# Mutations in a minibinder designed against a GCN5 N-acetyltransferase

The target was a GCN5 N-acetyltransferase from Lactococcus, and the sequence used may represent one domain of the protein.

Target sequence: MCDKIKIRLLQLSDFEQIWLLWNSVPGVGLRQWDDSESGIAAFLKRNPTTCFVAEKSGSILGCMLSGNDGRRGFIYHATVRTDMHYHGIGKAMLTEVLRSLKIEGIKKVNLVCFIENDKAQEFWQSQGFSFRRDLTYMEKEI

Starting binder, a 73-residue helical minibinder: MSIFEAFAEEVESGKYKTAEELKKAVEEFKKKNGLKKSDRKAFRSVFASYFKKGKISREFAQAFLYLLEVLSQ

Predicted structure:
């Protein structure tokens, strides 16, 4: 009974495992400020219902952060362990993210991924995400 | 030097090239040293040391995730 994979809310006590998870796969753009334990604590305080992990018997197999600014949702750091062959883990986490964002009144969610990450792009397209080829990404340190 | 530190250095040396090799290495490490769930505390001490350095490889992260998993059972 406890060997099933379950999707549950991410808790700060998960930080050790999710930090290892993020470092264990290519394509996770970690930022020192945002992805420290205190940065994640602040994110969870602001977004208490929209961050999820996939867990089996205490082991974190996947992680998906999301939040919103009242206009759009955003997904960050969607990650599944490289040795897992479940194509359904990402979808299961996304289902919960979308459901929870909808409860927050959000009708559209955005994400970015590296252009060379073909497998992630294929996954997101399979889940109904569309490219915005008419936009460019811009950022500035403040 | 603890057995966890020695194992971490072995992984960082590039000895294991694939996830399958890393999984086997972790299972052998557990068997060879008779590791049990109670050993997670000592492992976490070594992890905390590497976390402070801010320099871990993908292989280190994979190996330690696998070790956490096998020590959870």
């Amino acid at each position: 009974m406890c060997d099933k994979i379950k999707i549950r809310l991410l808790q700060l006590s998960d930080f050790e495992q999710i930090w290892l998870l993020w470092n264990s796969v290519p394509g996770v753009g970690l930022r020192q400020w945002d992805d420290s334990e205190s940065g994640i604590a602040a994110f969870l305080k602001r977004n208490p219902t929209t961050c999820f992990v996939a867990e089996k018997s205490g082991s974190i197999l996947g992680c998906m952060l999301s939040g919103n600014d009242g206009r759009r949702g955003f997904i960050y750091h969607a990650t599944v362990r490289t040795d897992m062959h479940y194509h359904g883990i990402g979808k299961a986490m996304l289902t919960e993210v979308l459901r929870s964002l909808k409860i927050e009144g959000i009708k559209k969610v955005n994400l970015v991924c590296f252009i060379e990450n073909d497998k992630a792009q294929e996954f997101w397209q399979s889940q109904g995400f569309s490219f915005r080829r008419d936009l460019t990404y811009m950022e500035k340190e403040i | 030097m603890s057995i966890f530190e020695a194992f971490a250095e072995e992984v960082e040396s590039g000895k294991y090239k694939t996830a399958e090799e890393l999984k086997k290495a972790v299972e052998e490490f557990k068997k060879k040293n008779g590791l049990k769930k109670s050993d997670r505390k000592a492992f976490r001490s070594v992890f905390a040391s590497y976390f402070k350095k801010g320099k871990i490889s993908r292989e280190f992260a994979q190996a330690f995730l696998y070790l956490l998993e096998v020590l959870s059972q």

The site centred on the target helix running from Phe15 to Ser24, where Trp19, Leu20 and Leu21 offered a hydrophobic surface beside the acidic Glu16. Nearby lay Ser59, on a strand, and a loop carrying Arg81 and Asp83. The binder approached mainly with its third and fourth helices.

All structures were computed, and every effect on binding was judged from a predicted interface rather than measured. Each step mutated the binder and was compared with the reference, the best design up to that point, which was replaced only when a variant ranked better.

## Step 1: phenylalanine 47 to leucine

Mutating phenylalanine 47 to leucine was predicted to be tolerated. In the binder's third helix, the ring had rested against target Glu16, Trp19 and Leu20, of which leucine reached only Leu20. Binder Phe51 and Leu65 picked up contacts with target Glu16 and Gln17, respectively, perhaps offsetting the smaller side chain. The starting design remained the reference.

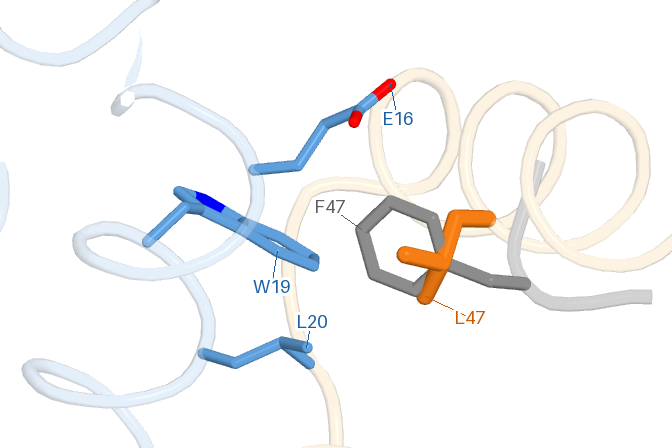
Phenylalanine 47 to leucine beside target Glu16, Trp19 and Leu20, with the old side chain gray, the new one orange and target residues blue. Each close-up shows one of several predicted models, with close polar atoms joined by dashes; the description keeps to bonds found in a majority of the models.

## Step 2: tyrosine 66 to arginine

With tyrosine 66 changed to arginine, predicted binding was essentially unchanged. The tyrosine, in the fourth helix, had only grazed target Arg81. Arginine brought a like charge near that residue and formed a salt bridge with target Asp83, while binder Lys23 lost those same interactions. One cation had apparently substituted for another, and the mutation was not kept.

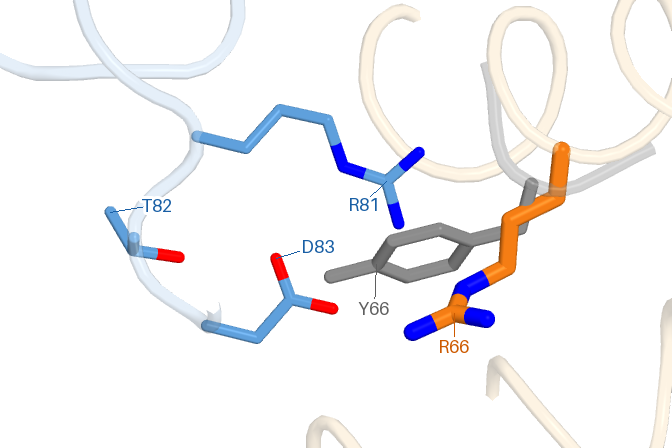
Tyrosine 66 to arginine, with target Arg81, Thr82 and Asp83.

## Step 3: glutamate 69 to arginine

Glutamate 69 to arginine ranked far worse and was discarded. This fourth-helix glutamate had lain against target Ser59 and formed a salt bridge with target Arg81. After the charge reversal, the binder could not be placed with confidence, probably because an attraction to Arg81 had become a repulsion.

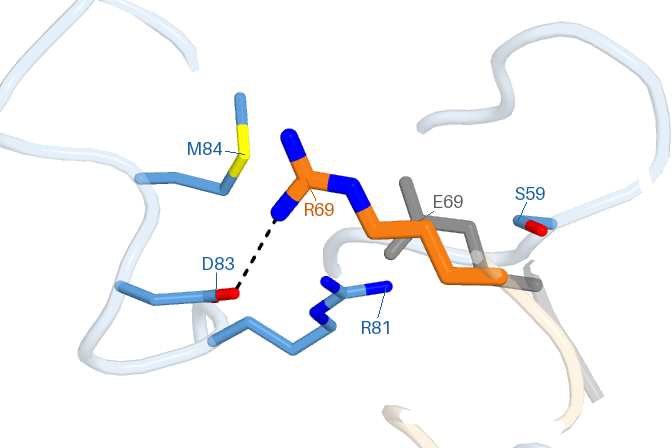
Glutamate 69 to arginine, with target Ser59, Arg81 and Asp83.

## Step 4: arginine 58 to leucine

Replacing arginine 58 with leucine caused a large predicted loss. Near the start of the fourth helix, arginine had packed against target Ser24 and Pro26, whereas the variant had no reliable binding mode and was dropped. No salt bridge had been at stake, so the contacts did not readily explain so large an effect.

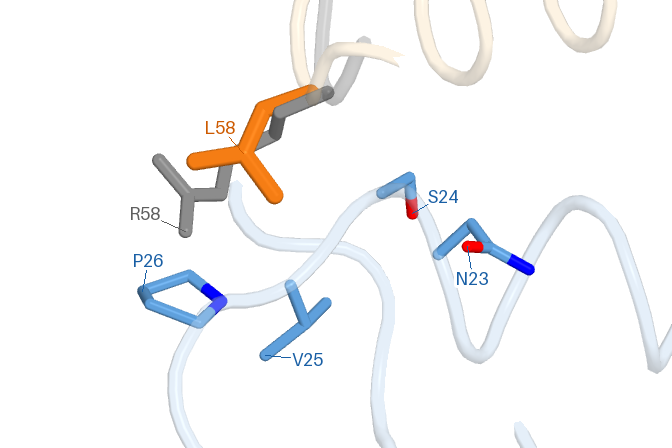
Arginine 58 to leucine, with target Asn23, Ser24, Val25 and Pro26.

## Step 5: arginine 44 to histidine and alanine 61 to isoleucine

Together, arginine 44 to histidine and alanine 61 to isoleucine were predicted to be severely damaging. Binder Arg44, in the third helix, had formed a salt bridge with target Glu16, and binder Ala61, in the fourth, had nestled against target Leu20, Asn23 and Ser24. The variant's placement was uncertain. Lost charge, added bulk or both could have been responsible, and neither mutation was retained.

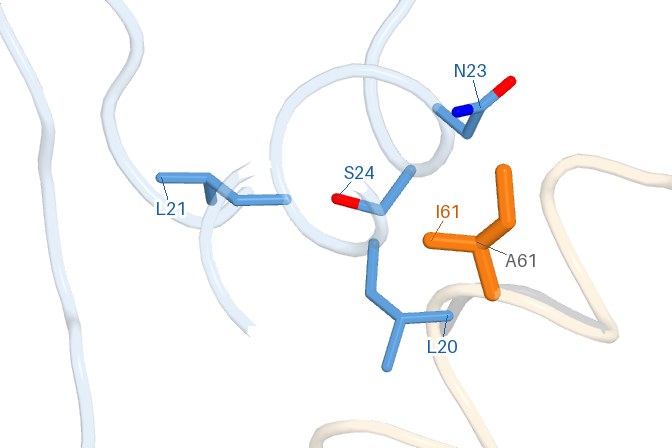
Alanine 61 to isoleucine near target Leu20, Leu21, Asn23 and Ser24, with the variant laid onto the earlier design's pose.

## Step 6: leucine 68 to isoleucine

Predicted affinity increased when leucine 68 became isoleucine. Both isomers packed against target Gln17 from the fourth helix, so the contact differences lay elsewhere. Binder Phe43 took over from Phe64 on target Leu20, binder Phe47 reached target Phe15, and binder Ile56 left target Trp19. Branching closer to the backbone may have subtly reseated the helices. This variant became the reference.

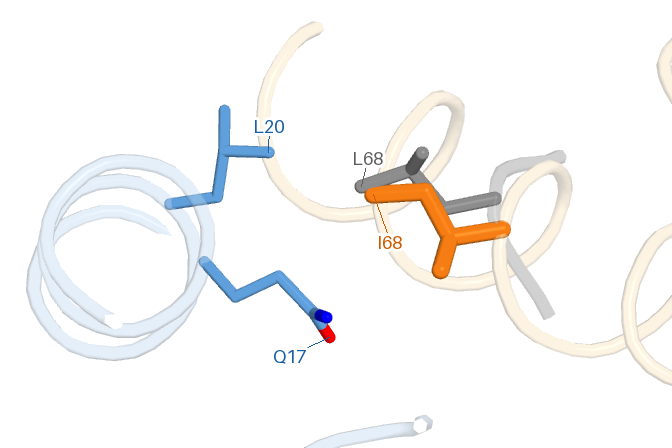
Leucine 68 to isoleucine, with target Gln17 and Leu20.

## Step 7: alanine 61 to asparagine

Alanine 61 to asparagine ranked far below the reference and was rejected. Alanine's methyl group had fitted among target Leu20, Asn23 and Ser24, but asparagine yielded no dependable pose. The space was probably too tight for a larger side chain, which would also fit the result with isoleucine in step 5.

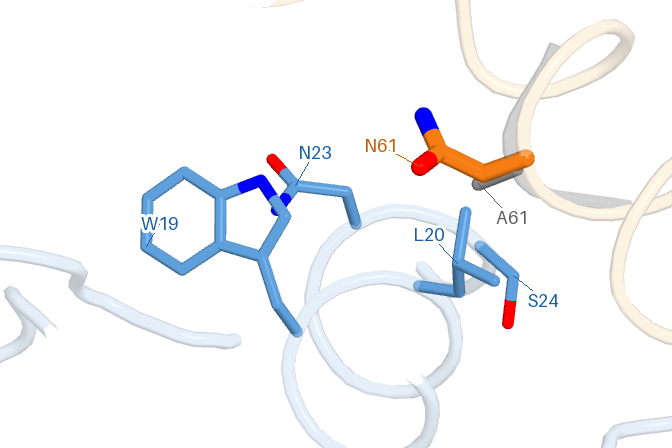
Alanine 61 to asparagine, with target Trp19, Leu20, Asn23 and Ser24.

## Step 8: arginine 40 to asparagine and arginine 58 to phenylalanine

Predicted binding was weaker with arginine 40 changed to asparagine and arginine 58 to phenylalanine. Binder Arg40, in the third helix, had brushed target Gln17 and Gly58, while asparagine made no lasting contact. The new phenylalanine kept the packing on target Ser24 and Pro26 and added Val25, but binder Phe47 lost target Phe15. The cost could not be assigned to either mutation, and both were dropped.

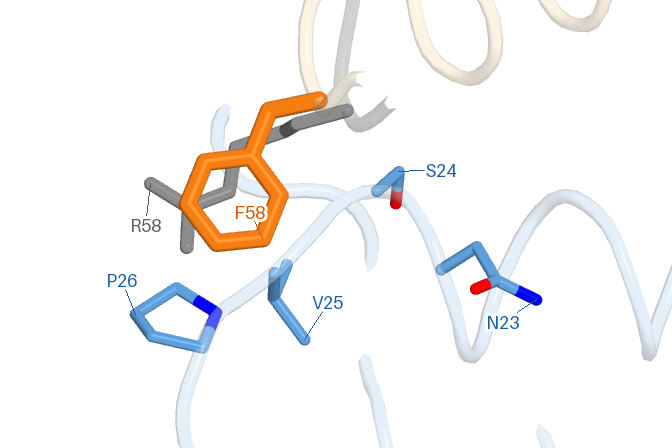
Arginine 58 to phenylalanine, with target Asn23, Ser24, Val25 and Pro26.

## Step 9: arginine 44 to tryptophan

Arginine 44 to tryptophan brought a predicted loss and was not adopted. The salt bridge with target Glu16 gave way to packing across Glu16, Gln17 and Leu20. Meanwhile, binder Phe47 and Phe51 both lost target Phe15, and Phe47 also left Glu16. The bulky indole seemed to gain its contacts at its neighbours' expense, besides removing a complementary charge.

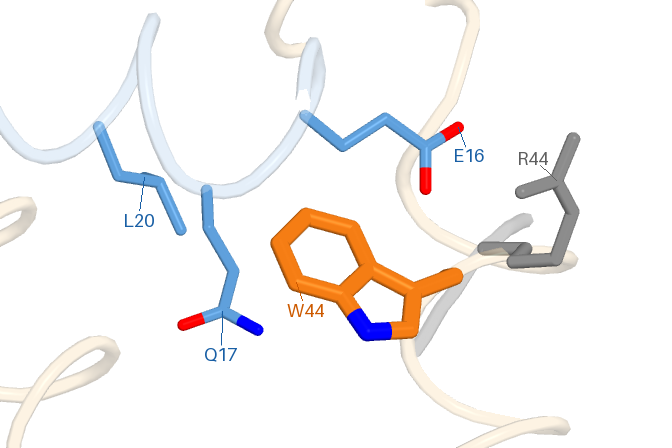
Arginine 44 to tryptophan, with target Glu16, Gln17 and Leu20.

## Step 10: phenylalanine 47 to leucine and serine 72 to asparagine

Combining phenylalanine 47 to leucine with serine 72 to asparagine was predicted to be advantageous. Leucine kept target Glu16 and Leu20 but gave up Phe15 and Trp19, and binder Phe64 replaced Phe43 on Leu20. At the end of the fourth helix, serine had scarcely reached target Ser57, whereas asparagine hydrogen-bonded to target Ser59 and the backbone of target Gly58. These bonds were a plausible source of the gain, since the leucine had been neutral in step 1, but that was a different background and the asparagine was never tested alone. Both mutations entered the reference.

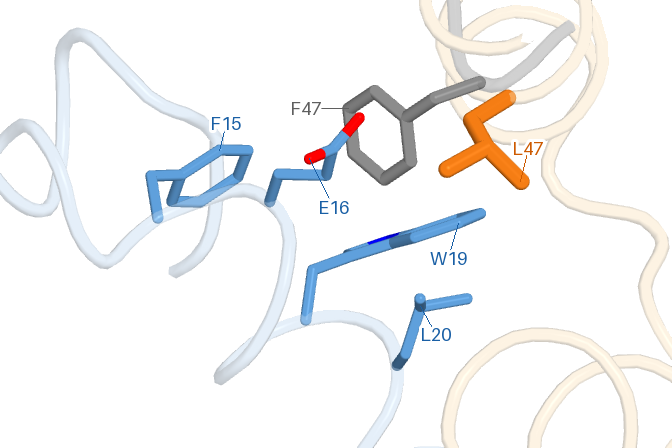
Phenylalanine 47 to leucine, with target Phe15, Glu16, Trp19 and Leu20.

## Step 11: arginine 40 to alanine and leucine 65 to tryptophan

Predicted affinity decreased sharply with arginine 40 to alanine and leucine 65 to tryptophan. Binder Arg40 by now formed a salt bridge with target Glu16, which alanine could not make. From the middle of the fourth helix, Leu65 had contacted target Gln17, Leu20, Leu21 and Arg81, but tryptophan retained only Arg81, suggesting that it was too large for the hydrophobic patch. Either loss could have contributed, and the pair was discarded.

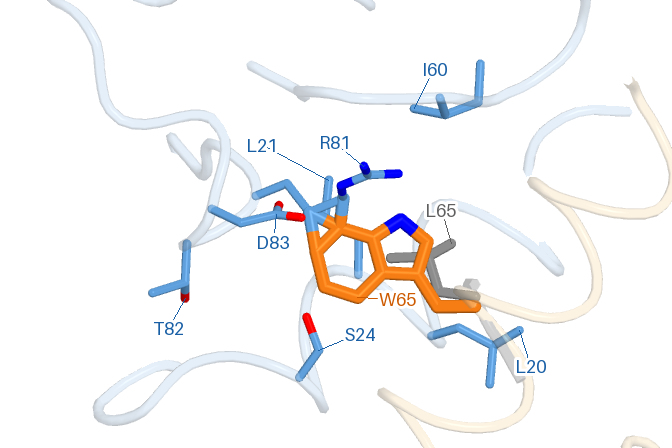
Leucine 65 to tryptophan, with target Leu20, Leu21, Ser24 and Arg81.

## Step 12: lysine 23 to arginine and glutamine 62 to leucine

Lysine 23 to arginine, paired with glutamine 62 to leucine, ranked about level with the reference. In the binder's second helix, arginine reproduced lysine's salt bridge with target Asp83 and its proximity to the like charge of Arg81. In the fourth, leucine still touched target Ser24 but lacked glutamine's hydrogen bond to its backbone. Binder Leu65 also lost target Arg81. Neither mutation was carried forward.

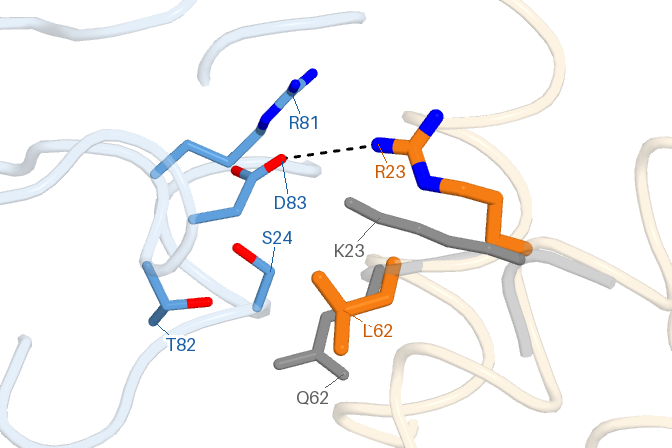
Lysine 23 to arginine and glutamine 62 to leucine, with target Ser24, Arg81, Thr82 and Asp83.

## Step 13: glutamine 62 to leucine

On its own, glutamine 62 to leucine was predicted to be tolerated. Packing against target Ser24 again survived while the backbone hydrogen bond disappeared. That bond appeared to contribute little, perhaps because water could satisfy the same groups. The reference kept its glutamine.

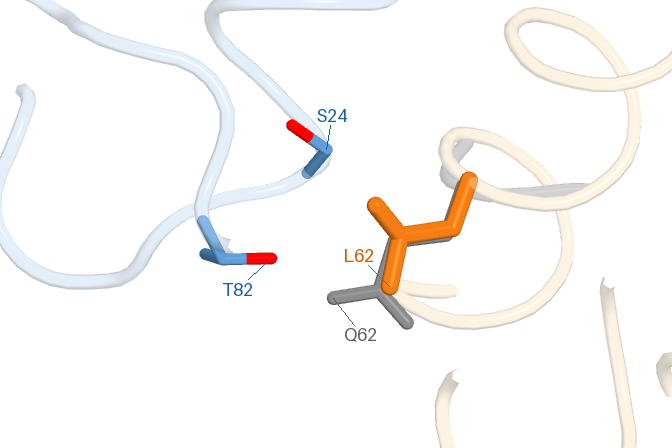
Glutamine 62 to leucine, with target Ser24 and Thr82.

## Step 14: phenylalanine 51 to arginine

Changing phenylalanine 51 to arginine produced a predicted gain. The third-helix ring had touched target Phe15, Trp19 and Ser36, and arginine kept Phe15 and Trp19. Elsewhere, binder Arg44 lost its salt bridge with target Glu16, and binder Leu65 lost target Arg81. The contacts alone did not account for the gain, although arginine can lie along aromatic rings while keeping its charge solvated, and may have suited the nearby acidic surface. The variant became the reference.

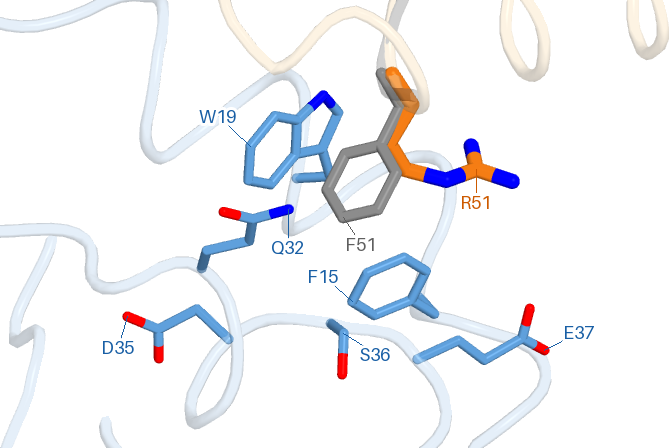
Phenylalanine 51 to arginine, with target Phe15, Trp19, Asp35, Ser36 and Glu37.

## Step 15: arginine 40 to leucine

Arginine 40 to leucine ranked worse and was set aside. The salt bridge with target Glu16 vanished, and leucine found no stable contact. Binder Arg51 paired with Glu16 instead, and binder Leu65 and Asn72 gained packing on target Arg81 and Gly58, respectively, but this evidently did not compensate. Together with steps 8 and 11, the result suggested that position 40 benefited from a long, positive side chain.

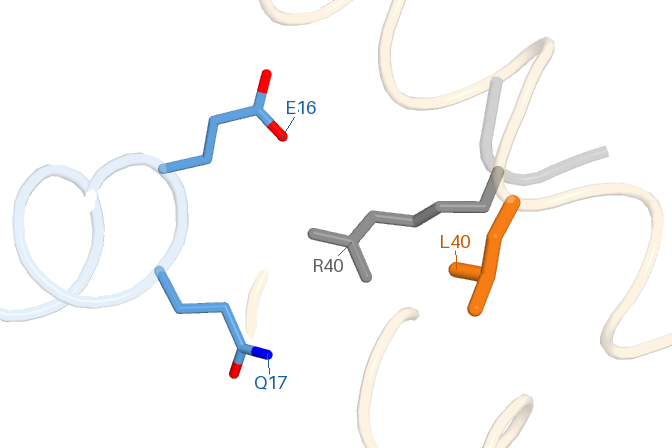
Arginine 40 to leucine, with target Glu16 and Gln17.

## Step 16: alanine 48 to arginine

Predicted affinity held steady when alanine 48 became arginine. Neither side chain engaged the target consistently from this third-helix position, so the added charge presumably had no partner. The reference was unchanged.

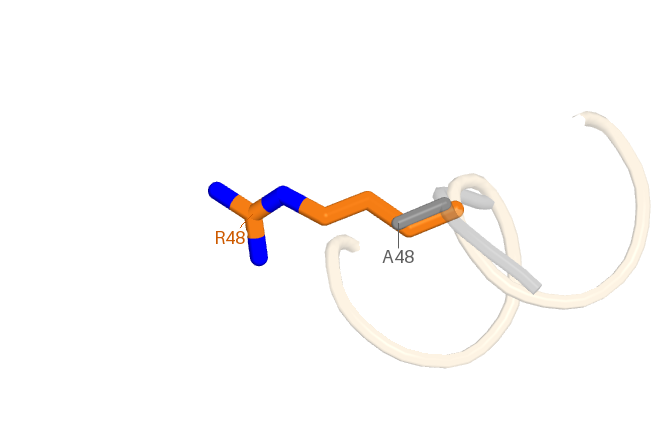
Alanine 48 to arginine, with no target residue close enough to be drawn.

## Step 17: arginine 58 to glutamine

Arginine 58 to glutamine made no appreciable difference to predicted binding and was not kept. Glutamine preserved the contact with target Ser24 and exchanged Pro26 for Val25. Positive charge therefore seemed unnecessary here. Given the losses with leucine and, less conclusively, phenylalanine, a flexible side chain with a polar tip may have mattered more.

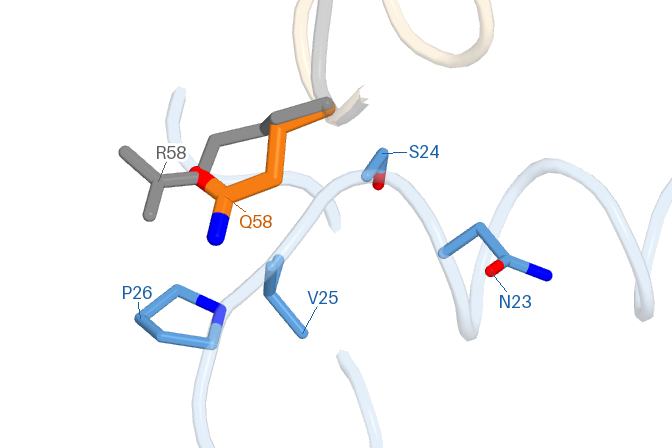
Arginine 58 to glutamine, with target Asn23, Ser24, Val25 and Pro26.

## Step 18: tyrosine 66 to isoleucine

Tyrosine 66 to isoleucine ranked much the same as the reference, which was retained. Tyrosine had packed against target Arg81, whereas isoleucine made no persistent contact. As in step 2, binder Lys23 lost both its salt bridge with target Asp83 and its proximity to Arg81. This edge of the interface appeared to carry little net weight.

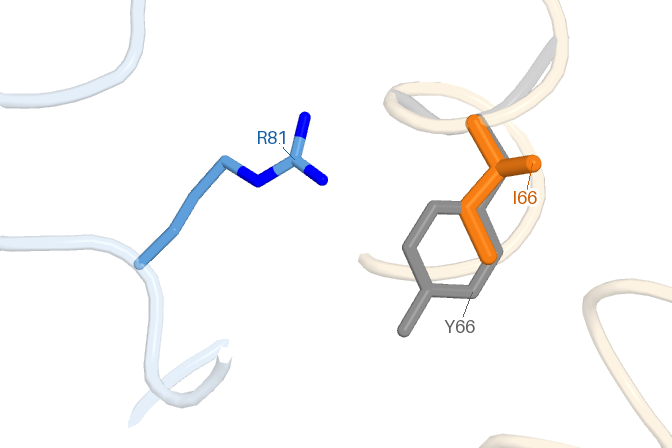
Tyrosine 66 to isoleucine, with target Arg81.

## The final design

The best design came from step 14. It ranked far better than the start and had a confidently predicted interface. Its mutations were leucine 68 to isoleucine, phenylalanine 47 to leucine, serine 72 to asparagine and phenylalanine 51 to arginine.

Final sequence: MSIFEAFAEEVESGKYKTAEELKKAVEEFKKKNGLKKSDRKAFRSVLASYRKKGKISREFAQAFLYLIEVLNQ

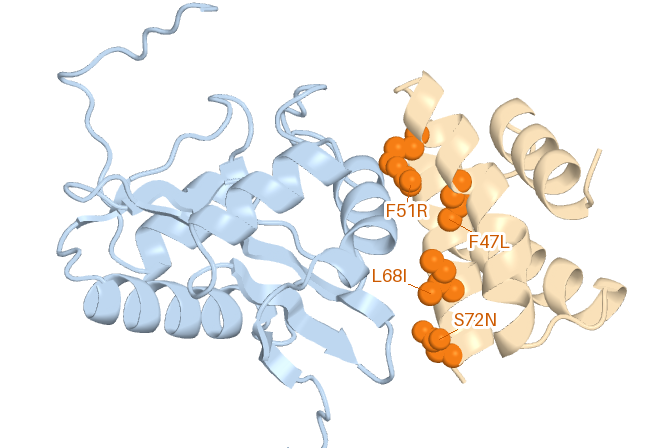
The final complex, with the target pale blue, the binder pale orange and side chains that differ from the start as orange spheres.

## What the predictions favored

The predictions favored compact hydrophobic packing around target Leu20, supplied by binder Leu47, Phe60, Ala61, Phe64 and Leu65, with a small side chain at position 61. Against target Gln17, isoleucine was preferred to leucine at binder position 68.

Around this core, they favored complementary charges: binder Glu69 opposite target Arg81, and binder Arg40 opposite target Glu16. Arginine also suited binder position 51, over target Phe15 and Trp19, and a long polar residue suited position 58, beside target Ser24. Binder Asn72, hydrogen-bonded to target Gly58 and Ser59, was favored in combination with Leu47. Binder positions 23, 48, 62 and 66 tolerated the substitutions tried.

The changes to avoid in the binder, according to the predictions, were charge reversal at 69, enlargement at 61, leucine at 58, loss of arginine at 40, and tryptophan at 44 and probably 65.